# Nanobody replacements against a Chloroflexota HEAT repeat protein

The target is a HEAT repeat domain-containing protein from Chloroflexota.

Target sequence: MPEFNEEANKYDELKKMANIATDLQLSGKIRVQAINLLGDMATHESLLVLLNLAANDKLPIEERDLALKRAREIIKKGR

Starting nanobody, numbered sequentially along the chain: QVQLVETGGGLVQPGGSLRLSCTASGFTFSDSPMHWVRQAPGKGLEWLSSINSKGTTKSYADSVKGRFTISRDNAKNTLYLQMNSLQPDDTAVYFCARFTFDSSGYLEEYWGQGTQVTVSS

Predicted structure:
């Protein structure tokens, strides 16, 4: 199995962005960049992560609002 | 084993109300955000509402804002959806859902079996 596994790499990227988006030791600018990258991924899984972020009380309200905005954009696009 | 069980669906006339319940087990309910999603006949999944672990932050899809209220009782491991002013377009199977990463970094999706809501005169 030395060959590239696209599904495993996709989950690695998703987890990485989710970890960055919830890491309060990082600057808010970096967390916002991760939230926007999750929105750009625009997959079923990135949508679910964004919905969880919108409900994460540990994040500042601006970051929760951004997560919800990006989630809604994914939902609207898939309609 | 994570389990989510929806109840409270049924047949209701337009303008009516229903309260859905979702009983959770197999995880620490009070630590988890929760979601309601529905699927109308022949359509894809439609996100409706999300609630944080403490029940203090709630969000809604535009289609249900003002008519539906999400809430939770962490002492009873139960999630609720109060649905008012129901219309035929609200006819669907309603699911509660939980999304979390496992130890391997994969996003796990937990869904209940769903409860049918039918709005018809």
């Amino acid at each position: 199995m030395p060959e590239f596994n696209e599904e495993a790499n996709k989950y690695d990227e998703l987890k990485k962005m989710a970890n960055i988006a919830t890491d309060l030791q990082l600057s808010g600018k970096i967390r916002v960049q991760a939230i926007n990258l999750l929105g750009d991924m625009a997959t079923h899984e990135s949508l679910l992560v964004l919905l969880n972020l919108a409900a994460n009380d540990k994040l500042p309200i601006e970051e929760r609002d951004l997560a919800l905005k990006r989630a809604r954009e994914i939902i609207k696009k898939g309609r | 084993q994570v389990q989510l069980v929806e109840t409270g669906g049924g047949l209701v006339q337009p303008g009516g109300s229903l309260r859905l319940s979702c009983t959770a087990s197999g995880f620490t309910f009070s630590d988890s955000p929760m979601h309601w999603v529905r699927q109308a006949p022949g359509k894809g999944l439609e996100w409706l509402s999300s609630i944080n672990s403490k029940g203090t932050t709630k969000s809604y899809a535009d289609s249900v804002k003002g008519r539906f209220t999400i809430s939770r009782d962490n002492a009873k491991n139960t999630l609720y959806l109060q649905m008012n002013s129901l219309q035929p377009d609200d006819t669907a199977v309603y699911f509660c859902a939980r999304f979390t990463f496992d130890s391997s970094g994969y996003l796990e999706e937990y869904w209940g079996q769903g409860t049918q809501v039918t709005v018809s005169s």

All structures and effects on binding here are computed, not measured, and reflect how a structure prediction model judges the interface.

## CDR3 and the target's Y11 and L14

The first candidate is L107Y, and its predicted engagement with the target fades relative to the starting design. Binder L107 rests against target L14, E45, L48 and V49. Tyrosine keeps the nonpolar partners, trades E45 for target Y11, and hydrogen bonds to target N52 and the L48 backbone. These bonds may not repay the cost of stripping water from a hydroxyl in a largely greasy patch. The starting design stays as the current lead.

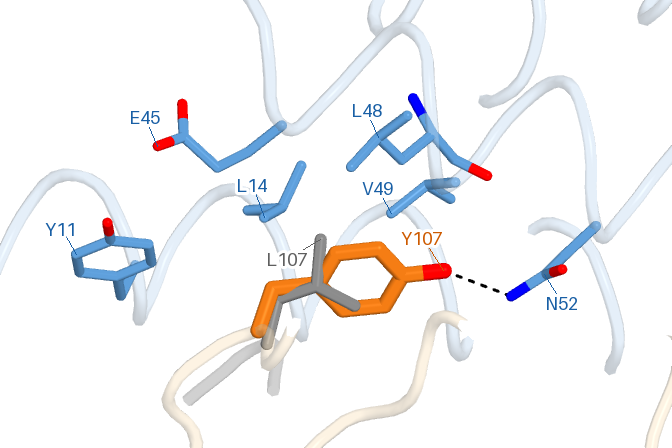
L107Y, with the old side chain in gray, the new one in orange, and target Y11, L14, E45, L48, V49 and N52 in blue. Here and below, any dashes link polar atoms that lie close in one sampled model; the text goes by what most predictions agree on, which may be fewer bonds.

Y106P is flagged as probably looser than the current lead in the prediction. Binder Y106 lies against target Y11, which proline only grazes. The backbone of binder L107 gains a hydrogen bond to Y11, but binder F101 shifts from target L14 toward L48 and N52, and binder T56 and T57 lose their hydrogen bonds to target D57. Proline's restricted backbone may reshape the loop and disturb the wider fit. The replacement is dropped.

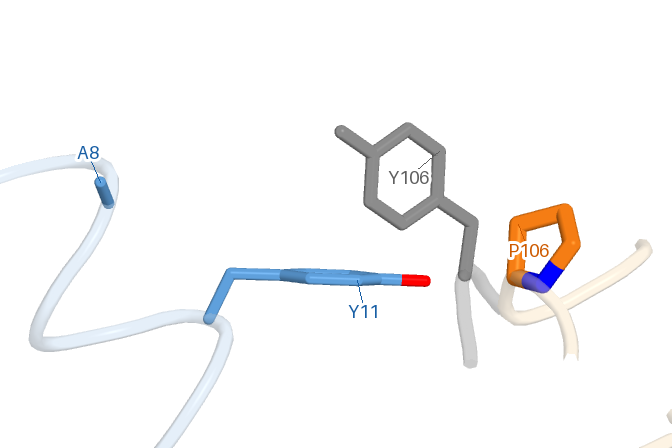
Y106P beside target A8 and Y11.

## CDR1 and the target's N52

With P33H, predicted binding parallels the current lead. Binder P33 only brushes target N52 and A55, while histidine settles against both. Binder T57 gains contact with target A55, and binder D62 forms a salt bridge to target R72. Meanwhile, target D57 loses its packing with binder N52 and its hydrogen bond to binder T57. The gains and losses plausibly cancel, and P33 stays.

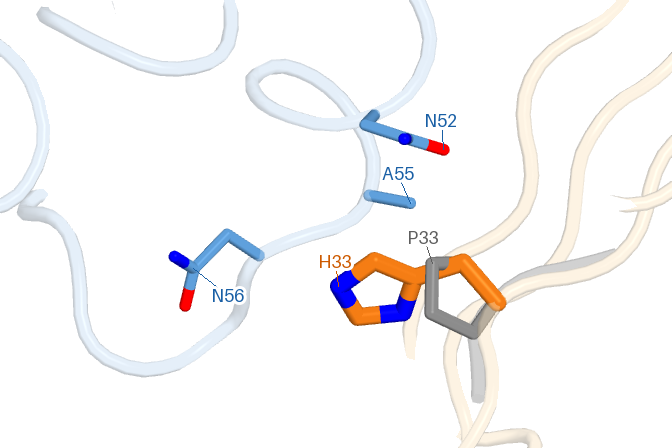
P33H beside target N52, A55 and N56.

## CDR3 and CDR2 along the target's helices

The L107F variant's engagement with the target is predicted to intensify. Phenylalanine meets the same target residues as leucine: L14, E45, L48 and V49. With the partners unchanged, the likely explanation is that a larger nonpolar side chain fills the patch more completely. This also fits the tyrosine result, if the ring is welcome and its hydroxyl is not. F107 is carried into the current lead.

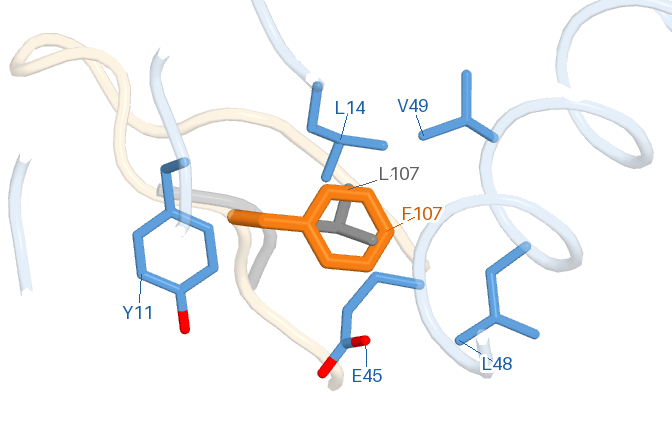
L107F among target Y11, L14, E45, L48 and V49.

The prediction flags S50R as probably far looser than the current lead. Binder S50, in CDR2, makes only glancing contact with target L51. The arginine variant cannot be placed reliably on the target, so its contacts are unknown. A long, charged side chain may simply have no room where serine sits. S50 is retained.

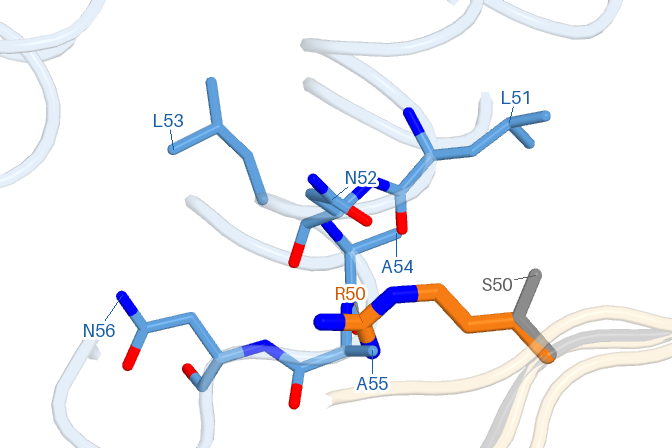
S50R, with the variant laid onto the earlier design's pose, near target L51, N52, A54 and A55.

For Y106N, modelled binding outperforms the current lead. Binder Y106 packs against target Y11, whereas asparagine hardly reaches it, so the contacts do not explain the gain. Proline loses the same packing and fares worse, which suggests that its problem lies in the backbone and that the aromatic ring is dispensable. N106 joins F107 in the current lead.

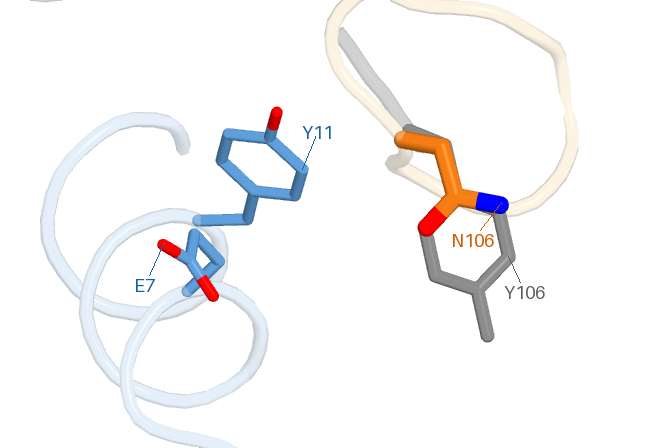
Y106N beside target E7 and Y11.

With D102Y, engagement with the target is expected to fade sharply. Binder D102, in CDR3, just skims target K15, and tyrosine finds no lasting partner. So small a change in contacts does not account for so large a drop. Aspartate might support the loop's shape next to binder F101, or offer a favorable charge near the target lysine. D102 stays.

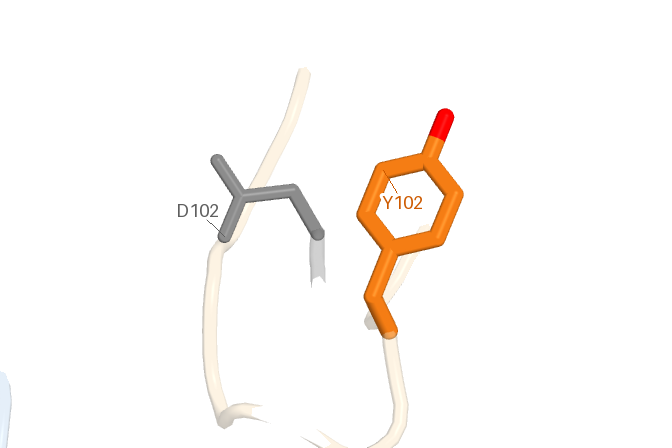
D102Y, with no target residue close enough to be drawn.

## CDR2 and the target's A54 to R64 stretch

S50M is flagged as probably much looser than the current lead in computed binding. Where binder S50 lightly meets target L51, methionine reaches target A54 and A55. However, binder P33 and H35 both lose their packing against target N52. The extra bulk may wedge CDR1 away from the helix. Together with the arginine result, this points to a need for a small residue, and serine is kept.

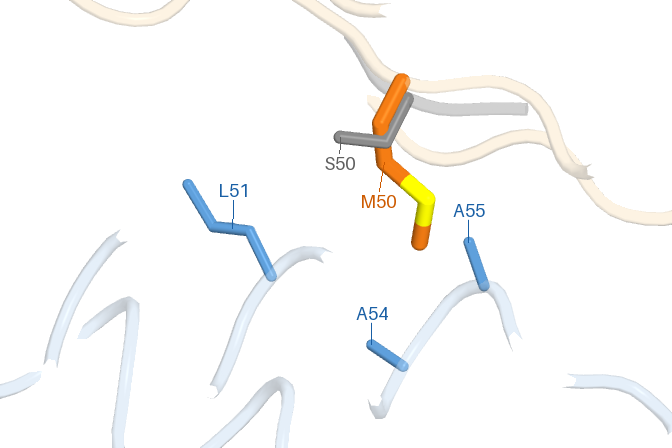
S50M beside target L51, A54 and A55.

The T57I variant's predicted binding surpasses the current lead. By this stage binder T57 has only marginal contact with target A54, A55, D57 and R64. Isoleucine packs against target D57 and R64, although binder N52 loses its hydrogen bond to D57. Charged residues have carbon-rich stems, and covering them may be worth more here than that bond. I57 is carried forward with N106 and F107.

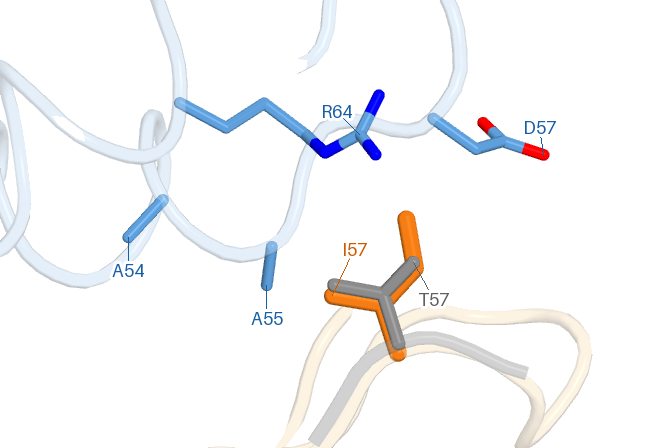
T57I among target A54, A55, D57 and R64.

## Loop positions around the target's Y11, K15 and D57

With N106I, modelled engagement likely remains steady. In the current lead, which now contains I57, binder N106 rests on target Y11, and isoleucine does the same. A salt bridge appears between binder E46 and target R79 without a clear overall benefit. The position seems to accept either a polar or a nonpolar side chain of moderate size. N106 remains.

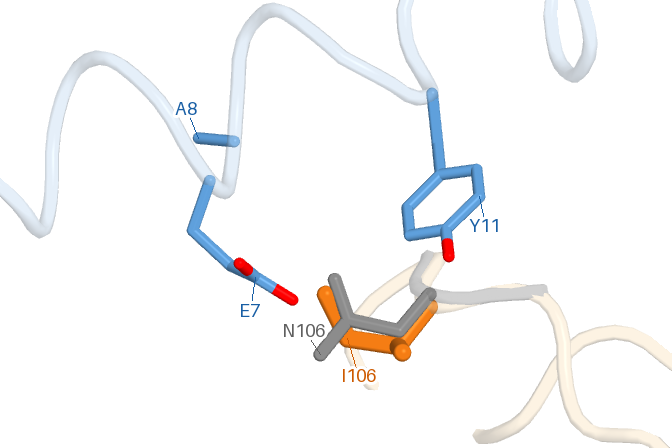
N106I beside target E7, A8 and Y11.

N52H, in the binder's CDR2, is flagged with a prediction of far looser binding than the current lead. Binder N52 sits against target A55. Histidine keeps that contact, extends to target N56 and D57, and hydrogen bonds to D57, while binder W47 picks up target L68. These added contacts do not explain the loss, though fitting the larger ring might strain the loop. The candidate is set aside.

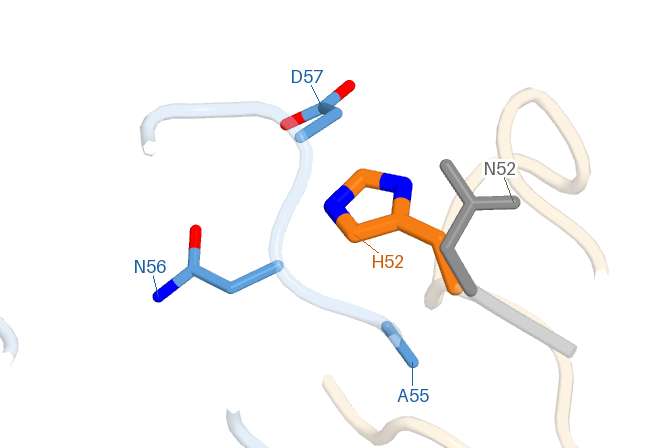
Binder N52H beside target A55, N56 and D57.

The D102W variant's computed binding falls far below the current lead. Binder D102 now has no persistent target contact, and tryptophan merely grazes target N19. Elsewhere, binder P33 comes off target N52, binder N106 comes off target Y11, and the salt bridge from binder D62 to target R72 disappears. As with tyrosine, a bulky aromatic may upset a loop shape that aspartate supports. D102 is kept.

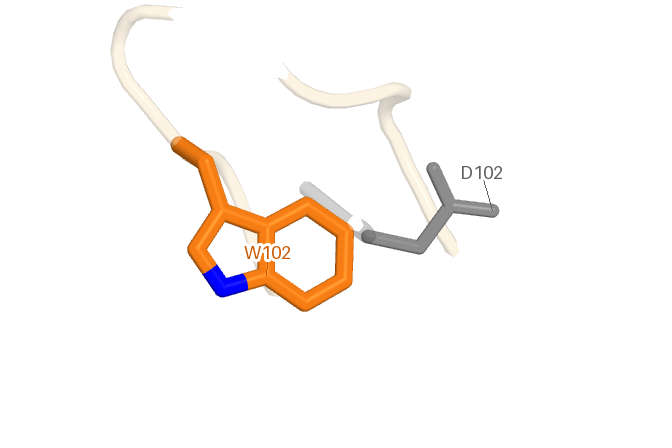
D102W, with the old binder laid onto the new pose and no target residue close enough to be drawn.

For G105R, predicted engagement with the target weakens. Binder G105 lies at the fringe of target Y11 and K15. Arginine forms a salt bridge with target D12 and leans on K15, but neighboring binder N106 loses its packing against target Y11. Glycine can adopt backbone angles that are costly for other residues, and that freedom may matter more than the new charge pair. G105 stays.

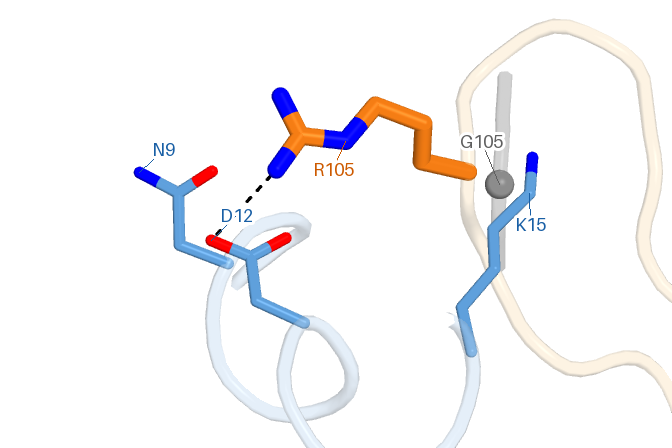
G105R beside target N9, D12 and K15.

## Nonpolar side chains of CDR3 and CDR2

F107L, which restores the starting residue, is flagged as probably looser than the current lead in the model. Binder F107 now covers target Y11 as well as L14, E45, L48 and V49, and leucine keeps all but Y11. Binder N106 also loses target Y11, binder P33 loses target N52, and binder D62 loses its salt bridge to target R72. The reversal supports the idea that the ring fills this patch better, and F107 is retained.

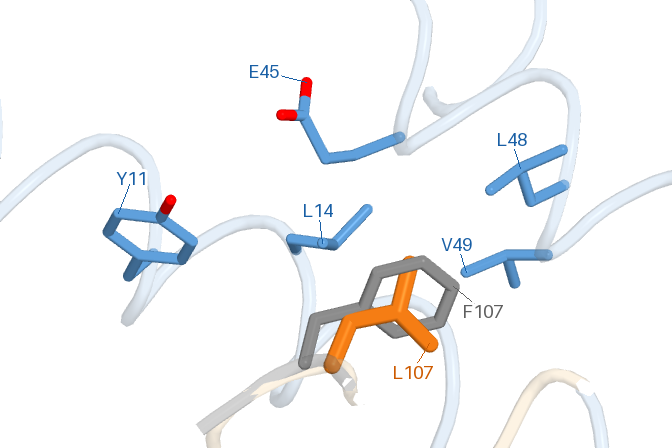
F107L among target Y11, L14, E45, L48 and V49.

With I51F, binding is predicted to underperform the current lead by a wide margin. Both isoleucine and phenylalanine scarcely touch target A55, so the effect looks indirect. Binder P33 and H35 lose their packing against target N52, and binder D62 no longer pairs with target R72. This position usually faces a nanobody's core, where a larger ring could displace the surrounding loops. I51 stays.

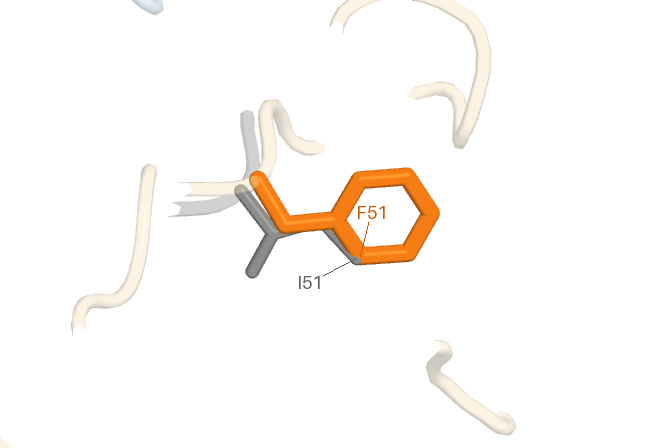
I51F, with no target residue close enough to be drawn.

The I57E variant's engagement with the target is expected to fade. Binder I57 lies against target D57 and R64. Glutamate exchanges that packing for a salt bridge to R64, and binder N52 regains its hydrogen bond to target D57. An exposed salt bridge often yields little, and this one brings a negative charge near the target aspartate. As in the comparison with threonine, nonpolar packing appears preferable, and I57 is kept.

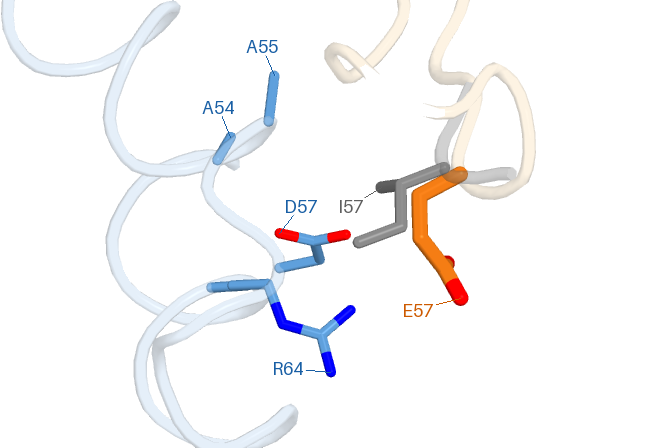
I57E among target A54, A55, D57 and R64.

## The whole interface

The best design overall carries T57I, Y106N and L107F. Its predicted binding is far better than that of the starting nanobody, and its interface is modelled with confidence.

Final sequence: QVQLVETGGGLVQPGGSLRLSCTASGFTFSDSPMHWVRQAPGKGLEWLSSINSKGTIKSYADSVKGRFTISRDNAKNTLYLQMNSLQPDDTAVYFCARFTFDSSGNFEEYWGQGTQVTVSS

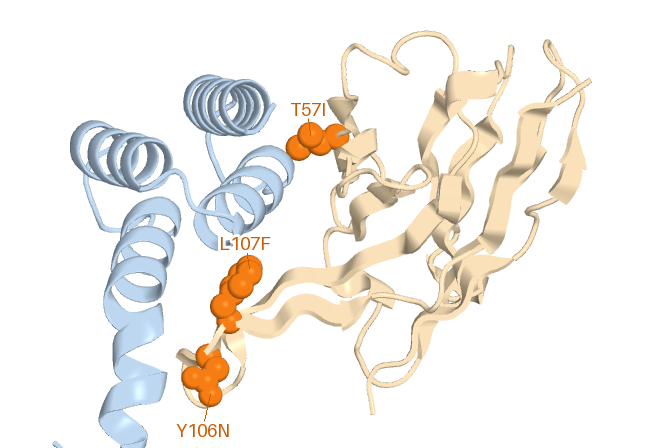
The final complex, with the target in pale blue, the binder in pale orange, and the side chains changed by T57I, Y106N and L107F as orange spheres.

The predictions favor a binder that covers the nonpolar faces of the target's helices. In CDR3, F107 spans target Y11, L14, E45, L48 and V49, F101 covers target L14, K15, A18 and V49, and F99 meets target L48. Binder W47 and S59 extend the footprint to target L51, I75 and L68. Polar contacts accompany this packing: binder H35 and F99 hydrogen bond to target N52, the latter through a backbone contact, and binder E109 bonds to target H44. Binder K54 and D62 form salt bridges with target D57 and R72, respectively. Apart from F107, these roles rest on the modelled structure alone.

Among the side chains tried, the predictions favor phenylalanine at binder position 107, isoleucine at 57 against target D57 and R64, and a moderately sized residue such as asparagine or isoleucine at 106. They disfavor a ring hydroxyl at 107, proline at 106, glutamate at 57 and arginine in place of G105. The largest predicted losses come from enlarging binder S50, I51, N52 or D102, which appear to shape the fit despite their limited contact with the target. An added hydrogen bond or salt bridge is no assurance of better predicted binding here, and the favored designs improve nonpolar packing while keeping CDR1 seated against target N52.